Q: The target is a bacterial helix-turn-helix domain-containing protein: MDNEKSGRWLPLLEYAVCKGMSVSTLRRRIKANKIQYELREGKYFLWDDGSFPLEDSNKVVQDLKEEIADLKTYIQYLENNQN

The starting antibody Fv, with each chain numbered sequentially, is: VH: QVQLVQSGAEVKKPGSSVKVSCKASGGSISDLLISWVRQAPGQGLEWMGWIFPKYDATNYAQKFQGRVIITADESSNTAYMELNSLKSEDTAVYYCAKMKLTSDSADDSDDELYFDIWGQGTMVTVSS VL: DIVLTQTPLSLPVSLGDQASISCRSSQSLLDSNGNSYLHWYLQKPGQSPKLLIYKASNRYSGVPDRFSGSGSGTDFTLKISRVEAEDLGVYFCSQNYFPSPATFGAGTKLELK

Here is the predicted structure of the unmutated complex.
Amino acid sequence: MDNEKSGRWLPLLEYAVCKGMSVSTLRRRIKANKIQYELREGKYFLWDDGSFPLEDSNKVVQDLKEEIADLKTYIQYLENNQN
Amino acid sequence: QVQLVQSGAEVKKPGSSVKVSCKASGGSISDLLISWVRQAPGQGLEWMGWIFPKYDATNYAQKFQGRVIITADESSNTAYMELNSLKSEDTAVYYCAKMKLTSDSADDSDDELYFDIWGQGTMVTVSS
Amino acid sequence: DIVLTQTPLSLPVSLGDQASISCRSSQSLLDSNGNSYLHWYLQKPGQSPKLLIYKASNRYSGVPDRFSGSGSGTDFTLKISRVEAEDLGVYFCSQNYFPSPATFGAGTKLELK
Repeated sequence: MDNEKSGRWLPLLEYAVCKGMSVSTLRRRIKANKIQYELREGKYFLWDDGSFPLEDSNKVVQDLKEEIADLKTYIQYLENNQN
Repeated sequence: QVQLVQSGAEVKKPGSSVKVSCKASGGSISDLLISWVRQAPGQGLEWMGWIFPKYDATNYAQKFQGRVIITADESSNTAYMELNSLKSEDTAVYYCAKMKLTSDSADDSDDELYFDIWGQGTMVTVSS
Repeated sequence: DIVLTQTPLSLPVSLGDQASISCRSSQSLLDSNGNSYLHWYLQKPGQSPKLLIYKASNRYSGVPDRFSGSGSGTDFTLKISRVEAEDLGVYFCSQNYFPSPATFGAGTKLELK
């Protein structure tokens, strides 16, 4: 099997579903340029090389820090909009 | 327009297995994210797992992990849910459902993930 | 798992009444875009569920405008402005705040008095 042909481009939400990751985390990694992506007709596509997310303590801590940052952004957005 | 048609009702004994089919039409099963959801008589809905055949991906609810196997056969355009070691508590209507999966990712405006098309349901009765 | 609590569990009505159904989530369903991944389904007797409202407030295609959804984050409401006979059945809220497993409320039975 060719390693190059085993990878594929996935729309953001399909990537999230397949990898068990939150869309917020993926969008944050795209903005930080920490994940391989392309922009096609206004939509993100992510490169799936067939690997699964690592389950180590450093990755878990980093994911939690990213989620906390995303939640803080939500709070600020909601407070600024005064709904 | 995608439609999902399920296999007929089954009566099973405790300890046996059941395999329910879900045939897609109006689209290829390989392009669909298919969930299985069950409903015990007079009760609510319980998600069991999904398959995304395009990516050879499955996910099972922890309650069913080890007892459920969800597969798809692209040549027959059919998804399957097999539930093993049946108990009387598994008596339920079993639904397959297509999930809508759309992302307008670049501007963060419109991510979608919900059940838009349901099969008609398959009654599985487990009794001795 | 995210728990959805519906109230009431039974809602007796007369035709033409207004109806209001609540769904509360054990954790926020709000993403950074302001979307809440809370959906409403109607299951008529002997039928599979049918989608009514997606992402808290969007009516699905073909759903009458007497149905409206509101709420954000953890507290959501489905309203029917004038109940018709075809509206009778069980209403379920559902969440798909991926990657959490999908879960459903226990349902609200809308039935004639």

A: Nothing here is measured in a lab; the structures and the effect of every swap are computed predictions.

Q: The first trial makes two heavy-chain swaps, H:W50Y in CDR-H2 and H:L101F in CDR-H3. What happens?

A: Predicted binding is weaker, so the starting sequence remains the working design. H:W50 lies against the target's V17, and H:L101 against L13 and E14 (target residues carry no prefix). The variant cannot be placed reliably on the target. A smaller ring might cover V17 less well, or phenylalanine might crowd the helix, but the two effects cannot be separated.

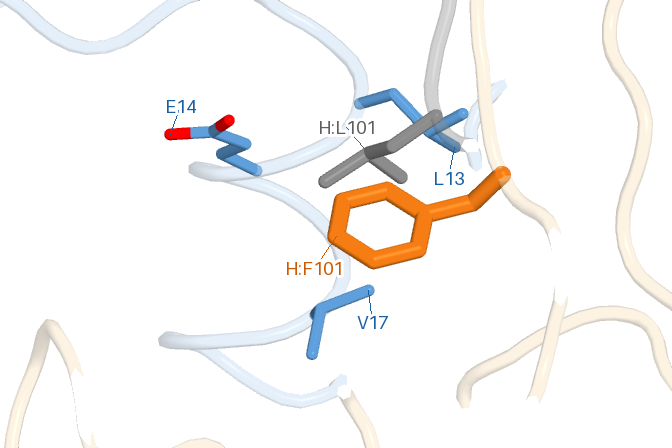
H:L101F is shown near L13, E14 and V17, with the old side chain gray, the new one orange and target residues blue. Only one of the repeated predictions is pictured each time, with dashes for its possible hydrogen bonds; the discussion ignores those that don't recur across predictions.

Q: What about H:D111Y in CDR-H3 with L:S32D in the light chain's CDR-L1?

A: The calculation favors the pair, and both enter the working design. H:D111 gives up a salt bridge to R27, and the tyrosine rests on L13 and V23, plausibly a better use of that nonpolar surface. L:S32 only grazes S24, and its replacement has no consistent partner. The binder also shifts: H:D107 takes over R27, H:D108 pairs with K43 and H:A57 meets C18, while H:S105 and H:A106 lose backbone hydrogen bonds. Neither swap can take sole credit.

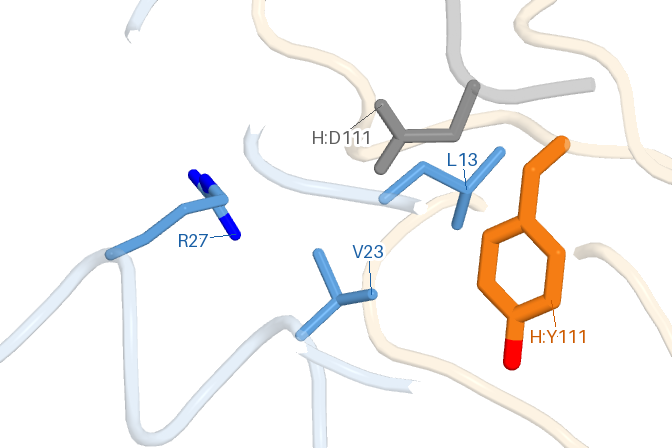
H:D111Y is shown with the target's L13, V23 and R27.

Q: How does H:Y55D in CDR-H2 fare alongside H:S105P in CDR-H3?

A: Predicted binding is far weaker, and both are dropped. H:Y55 spreads across R8, L10, E14 and C18, with hydrogen bonds to R8 and E14, whereas H:S105 just brushes K43. No dependable arrangement emerges for the variant. Aspartate removes a broad ring and brings negative charge near E14, a likely cost, though proline could also distort CDR-H3.

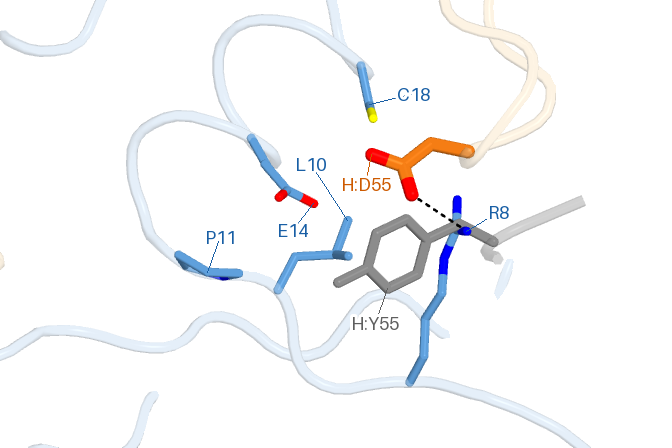
H:Y55D appears among the target's R8, L10, P11, E14 and C18.

Q: And L:F98N by itself, in CDR-L3?

A: Predicted binding is about unchanged, and the working design keeps phenylalanine. The ring covers A16, V17, G20 and M21, while asparagine makes no lasting contact. The binder moves, bringing H:L113 onto V17 and L:Y97 onto S22, but separating H:D107 from R27 and L:P99 from S22. The new contacts may offset the losses.

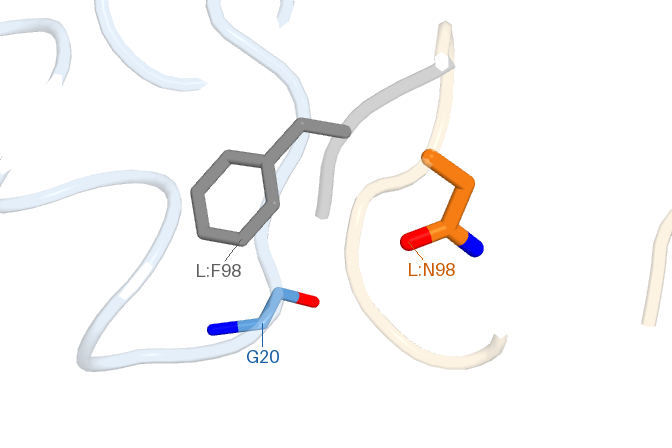
L:F98N is shown near the target's G20, with the old binder laid onto the new pose.

Q: What if H:Y55D is combined with its CDR-H2 neighbor H:F52A?

A: That is heavily disfavored by the calculation. H:F52 sits against E14 and V17, so the trial strips two aromatic rings from the same target helix, and the variant finds no convincing placement. Both trials containing H:Y55D fare badly, which casts suspicion on it without isolating it.

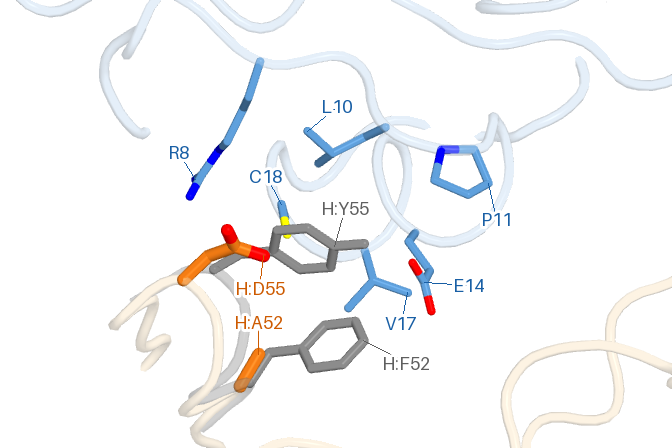
H:Y55D and H:F52A are overlaid on the earlier pose beside the target's R8, L10, E14, V17 and C18.

Q: What comes of H:L101Q and H:T102K, side by side in CDR-H3?

A: Much weaker predicted binding, so neither is kept. H:L101 now touches L13, E14 and V17, and H:T102 skims L13. The variant's position is too uncertain to read contacts from. Polar glutamine may suit that largely nonpolar patch poorly, and the lysine's charge could add to the problem.

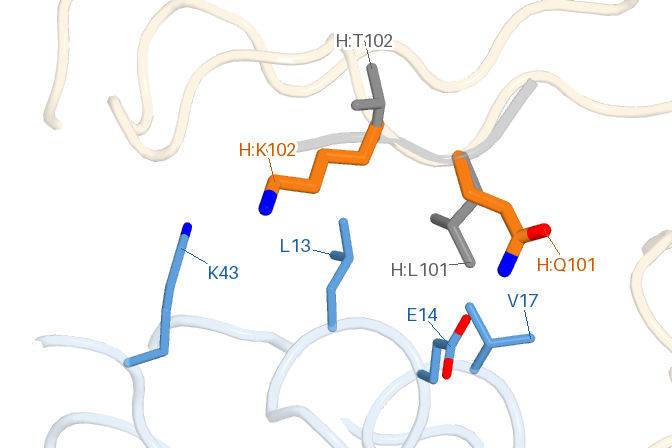
H:L101Q and H:T102K are overlaid on the earlier pose with the target's L13, E14, V17 and K43.

Q: How about H:S103D in CDR-H3 with L:P101K in CDR-L3?

A: Predicted binding is stronger, and both are carried forward. H:S103 lightly touches L13 and K43, whereas aspartate forms a salt bridge with K43. Neither L:P101 nor the lysine holds a target contact. The charge pair is an appealing explanation, but replacing proline could matter through loop shape. The binder repositions too, with L:S28 reaching Y74 and L:L30 reaching Y74 and Y77, while H:A57 leaves C18, H:L101 leaves V17 and H:D107 loses its bridge to R27.

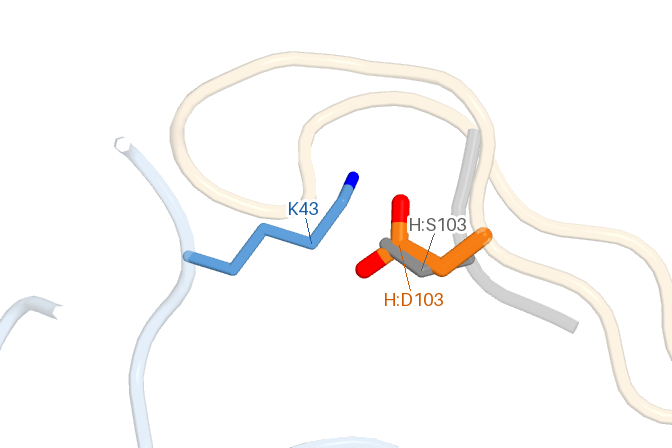
H:S103D is shown with the target's K43, the old binder laid onto the new pose.

Q: What do H:L101N in CDR-H3 and L:S28R in CDR-L1 do?

A: The calculation disfavors them, and the working design stands. Asparagine trades the leucine's contact with L13 for a hydrogen bond to E14, although H:L113 moves onto L13. L:S28 rests on Y74, while arginine only glances off E67, L71 and Y74, and L:Y97 loses contact with D70. The new hydrogen bond apparently does not repay the looser fit.

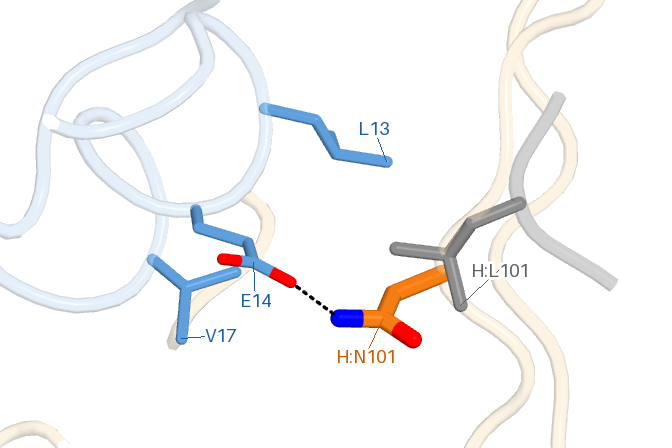
H:L101N is drawn beside the target's L13, E14 and V17.

Q: And the single swap H:Y111L in CDR-H3?

A: It gives stronger predicted binding and joins the working design. Leucine keeps the tyrosine's contact with L13 and lets go of V23. Meanwhile H:D103 settles against P11 and hydrogen bonds to the L12 backbone, H:L101 moves from L13 to V17, and L:S28 and L:L30 leave Y74. The gain belongs to this swap, perhaps because a smaller nonpolar side chain lets the loop seat better at the start of the helix.

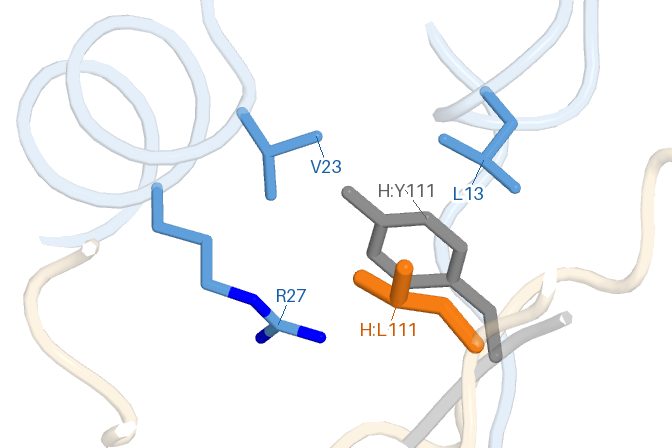
H:Y111L appears with the target's L13, V23 and R27.

Q: What is the result of H:F52T in CDR-H2 plus L:S100M in CDR-L3?

A: The pair is strongly disfavored by the calculation. H:F52 leans on E14 and L:S100 on V17, and after the swaps no trustworthy complex is predicted. Threonine may be too short to replace the ring, or methionine too long for the serine's space.

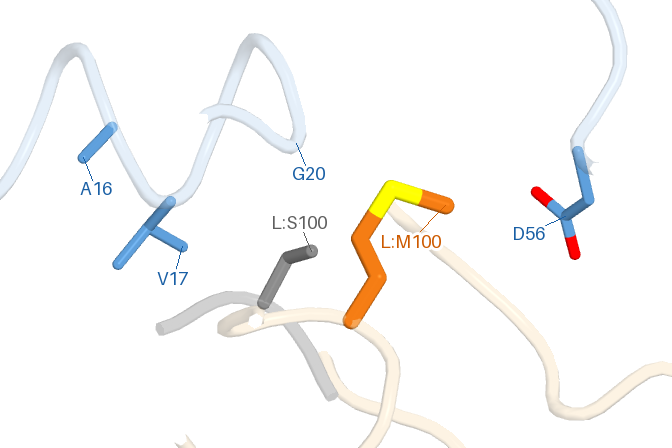
L:S100M is overlaid on the earlier pose near the target's A16, V17, G20 and D56.

Q: What about H:E112D in CDR-H3 together with L:S100T?

A: Predicted binding is far weaker, conservative as both swaps are. H:E112 and its replacement each just reach L13, while threonine meets G20 instead of the serine's V17. The binder shifts, and H:D103 loses its hold on P11 and L12, despite gains by H:L101 at L13 and E14 and by H:S105 at K43. Unseating H:D103 may be the cost, and either swap could cause it.

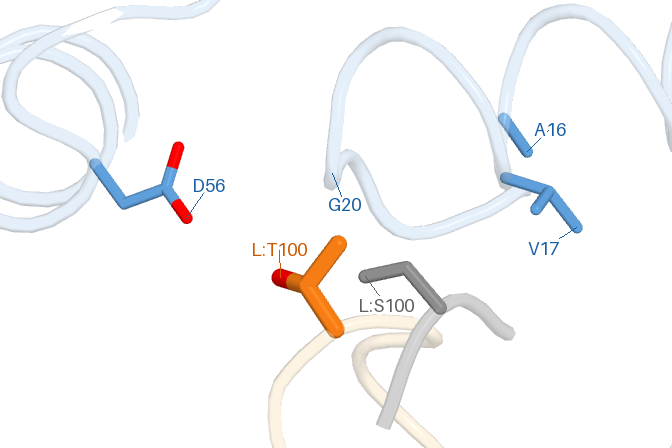
L:S100T is shown with the target's A16, V17, G20 and D56.

Q: How do H:Y55V and L:F98Q fare together?

A: The calculation disfavors them by a wide margin. Valine retains L10 and C18 but loses R8 and E14, including the hydrogen bond. Glutamine keeps S22 but loses M21. H:D103 also slips from P11, L12 and the L13 backbone, while H:K54 gains contact with E14 and L:D32 bridges to R27. Since L:F98N is tolerated earlier, the tyrosine is the likelier loss, though that comparison involves a different working design.

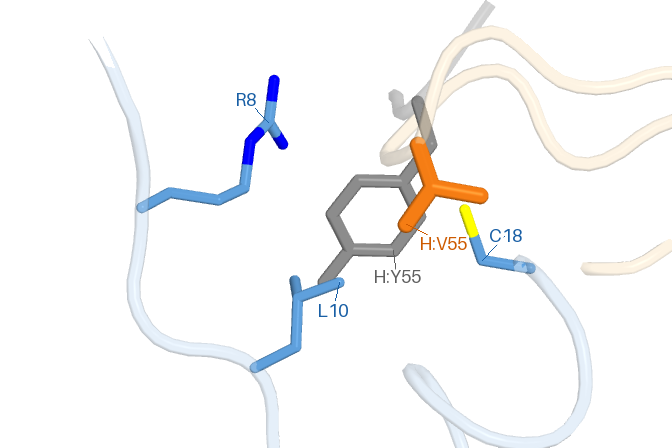
H:Y55V is shown by the target's R8, L10 and C18, with the old binder laid onto the new pose.

Q: What follows from H:D103P in CDR-H3 and L:D31N in CDR-L1?

A: Predicted binding becomes much weaker. H:D103 nestles against P11, L12 and L13 and hydrogen bonds to the backbone of the latter two, as aspartate often does at a helix's first turn. Proline's side chain cannot do this and makes no stable contact. L:N31 fits more closely on V23 and S24 than the aspartate, adding a hydrogen bond to S24, but H:L101 loses V17 and L:F98 loses M21. The missing helix cap probably outweighs the gains.

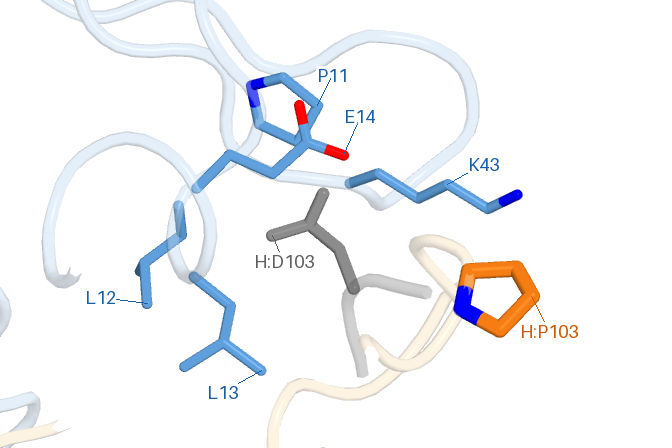
H:D103P is drawn with the target's P11, L12, L13, E14 and K43.

Q: What does H:Y55R do alone?

A: It weakens predicted binding, so tyrosine stays. Arginine preserves contact with L10 and C18, makes a backbone hydrogen bond to R8 and forms a salt bridge with E14. However, it lacks the ring's close fit against R8 and E14, and H:D103 comes away from P11 and L12 as H:D108 moves in. A complementary charge seems not to make up for the ring's shape.

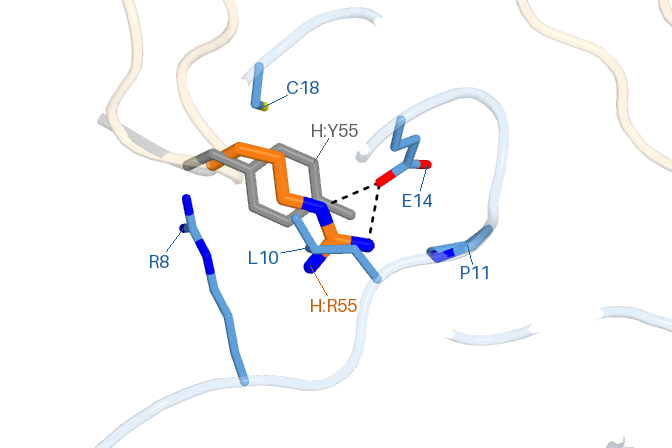
H:Y55R appears with the target's R8, L10, P11, E14 and C18, the old binder laid onto the new pose.

Q: And H:F52Y alone?

A: It is disfavored by the calculation and is not adopted. The ring stays against E14 and adds a hydrogen bond to it, but H:K54 loses its salt bridge to that same glutamate. Elsewhere H:A106 moves from Y44 to G42, and H:L113 meets L13. The hydroxyl may simply displace a more useful partner.

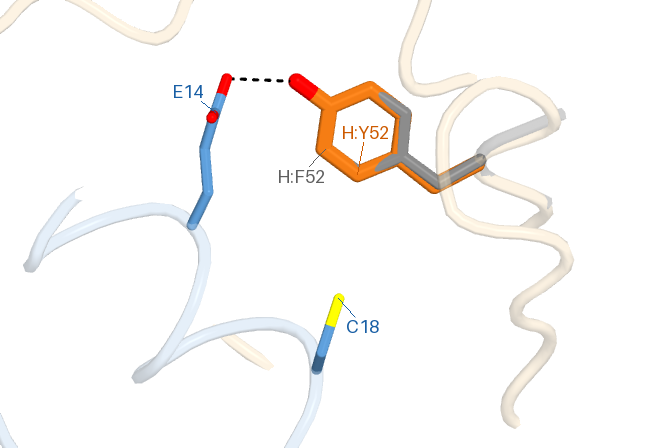
H:F52Y is shown near the target's E14 and C18, with the old binder laid onto the new pose.

Q: Which design comes out best overall?

A: The one carrying H:S103D, H:D111L (by way of tyrosine), L:S32D and L:P101K. Its predicted binding is far stronger than the start's, and its interface is modelled with confidence. Its sequence is: VH: QVQLVQSGAEVKKPGSSVKVSCKASGGSISDLLISWVRQAPGQGLEWMGWIFPKYDATNYAQKFQGRVIITADESSNTAYMELNSLKSEDTAVYYCAKMKLTDDSADDSDLELYFDIWGQGTMVTVSS VL: DIVLTQTPLSLPVSLGDQASISCRSSQSLLDDNGNSYLHWYLQKPGQSPKLLIYKASNRYSGVPDRFSGSGSGTDFTLKISRVEAEDLGVYFCSQNYFPSKATFGAGTKLELK

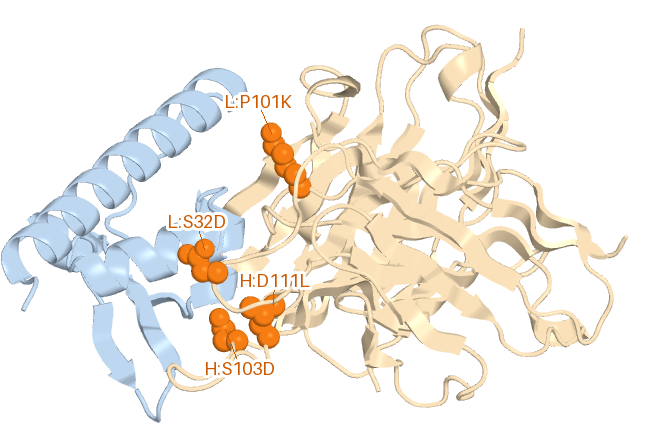
The whole final complex shows the target in pale blue and the binder in pale orange, with side chains that differ from the start as orange spheres.

Q: What does this target want from a binder?

A: The predictions favor a close fit along the helix from L12 to C18. At its start they prefer aspartate at H:103, bonding to the backbone, and leucine at H:111 against L13. Around E14 they favor tyrosine at H:55 and phenylalanine at H:52, with H:K54 supplying the opposite charge. V17 is surrounded by nonpolar H:L33, H:W50, H:L101 and L:P99, plus the small L:S100. Farther along, H:D104 and L:D32 meet R27 and R28, though no trial isolates those salt bridges.

The calculation argues against replacing H:Y55 or adding a hydroxyl to H:F52. Less certainly, because the swaps come in pairs, it disfavors shrinking H:W50 or H:F52, polar or aromatic replacements for H:L101, proline at H:103 and larger side chains at L:100. An added hydrogen bond or salt bridge appears to be a poor trade when it unseats a neighbor.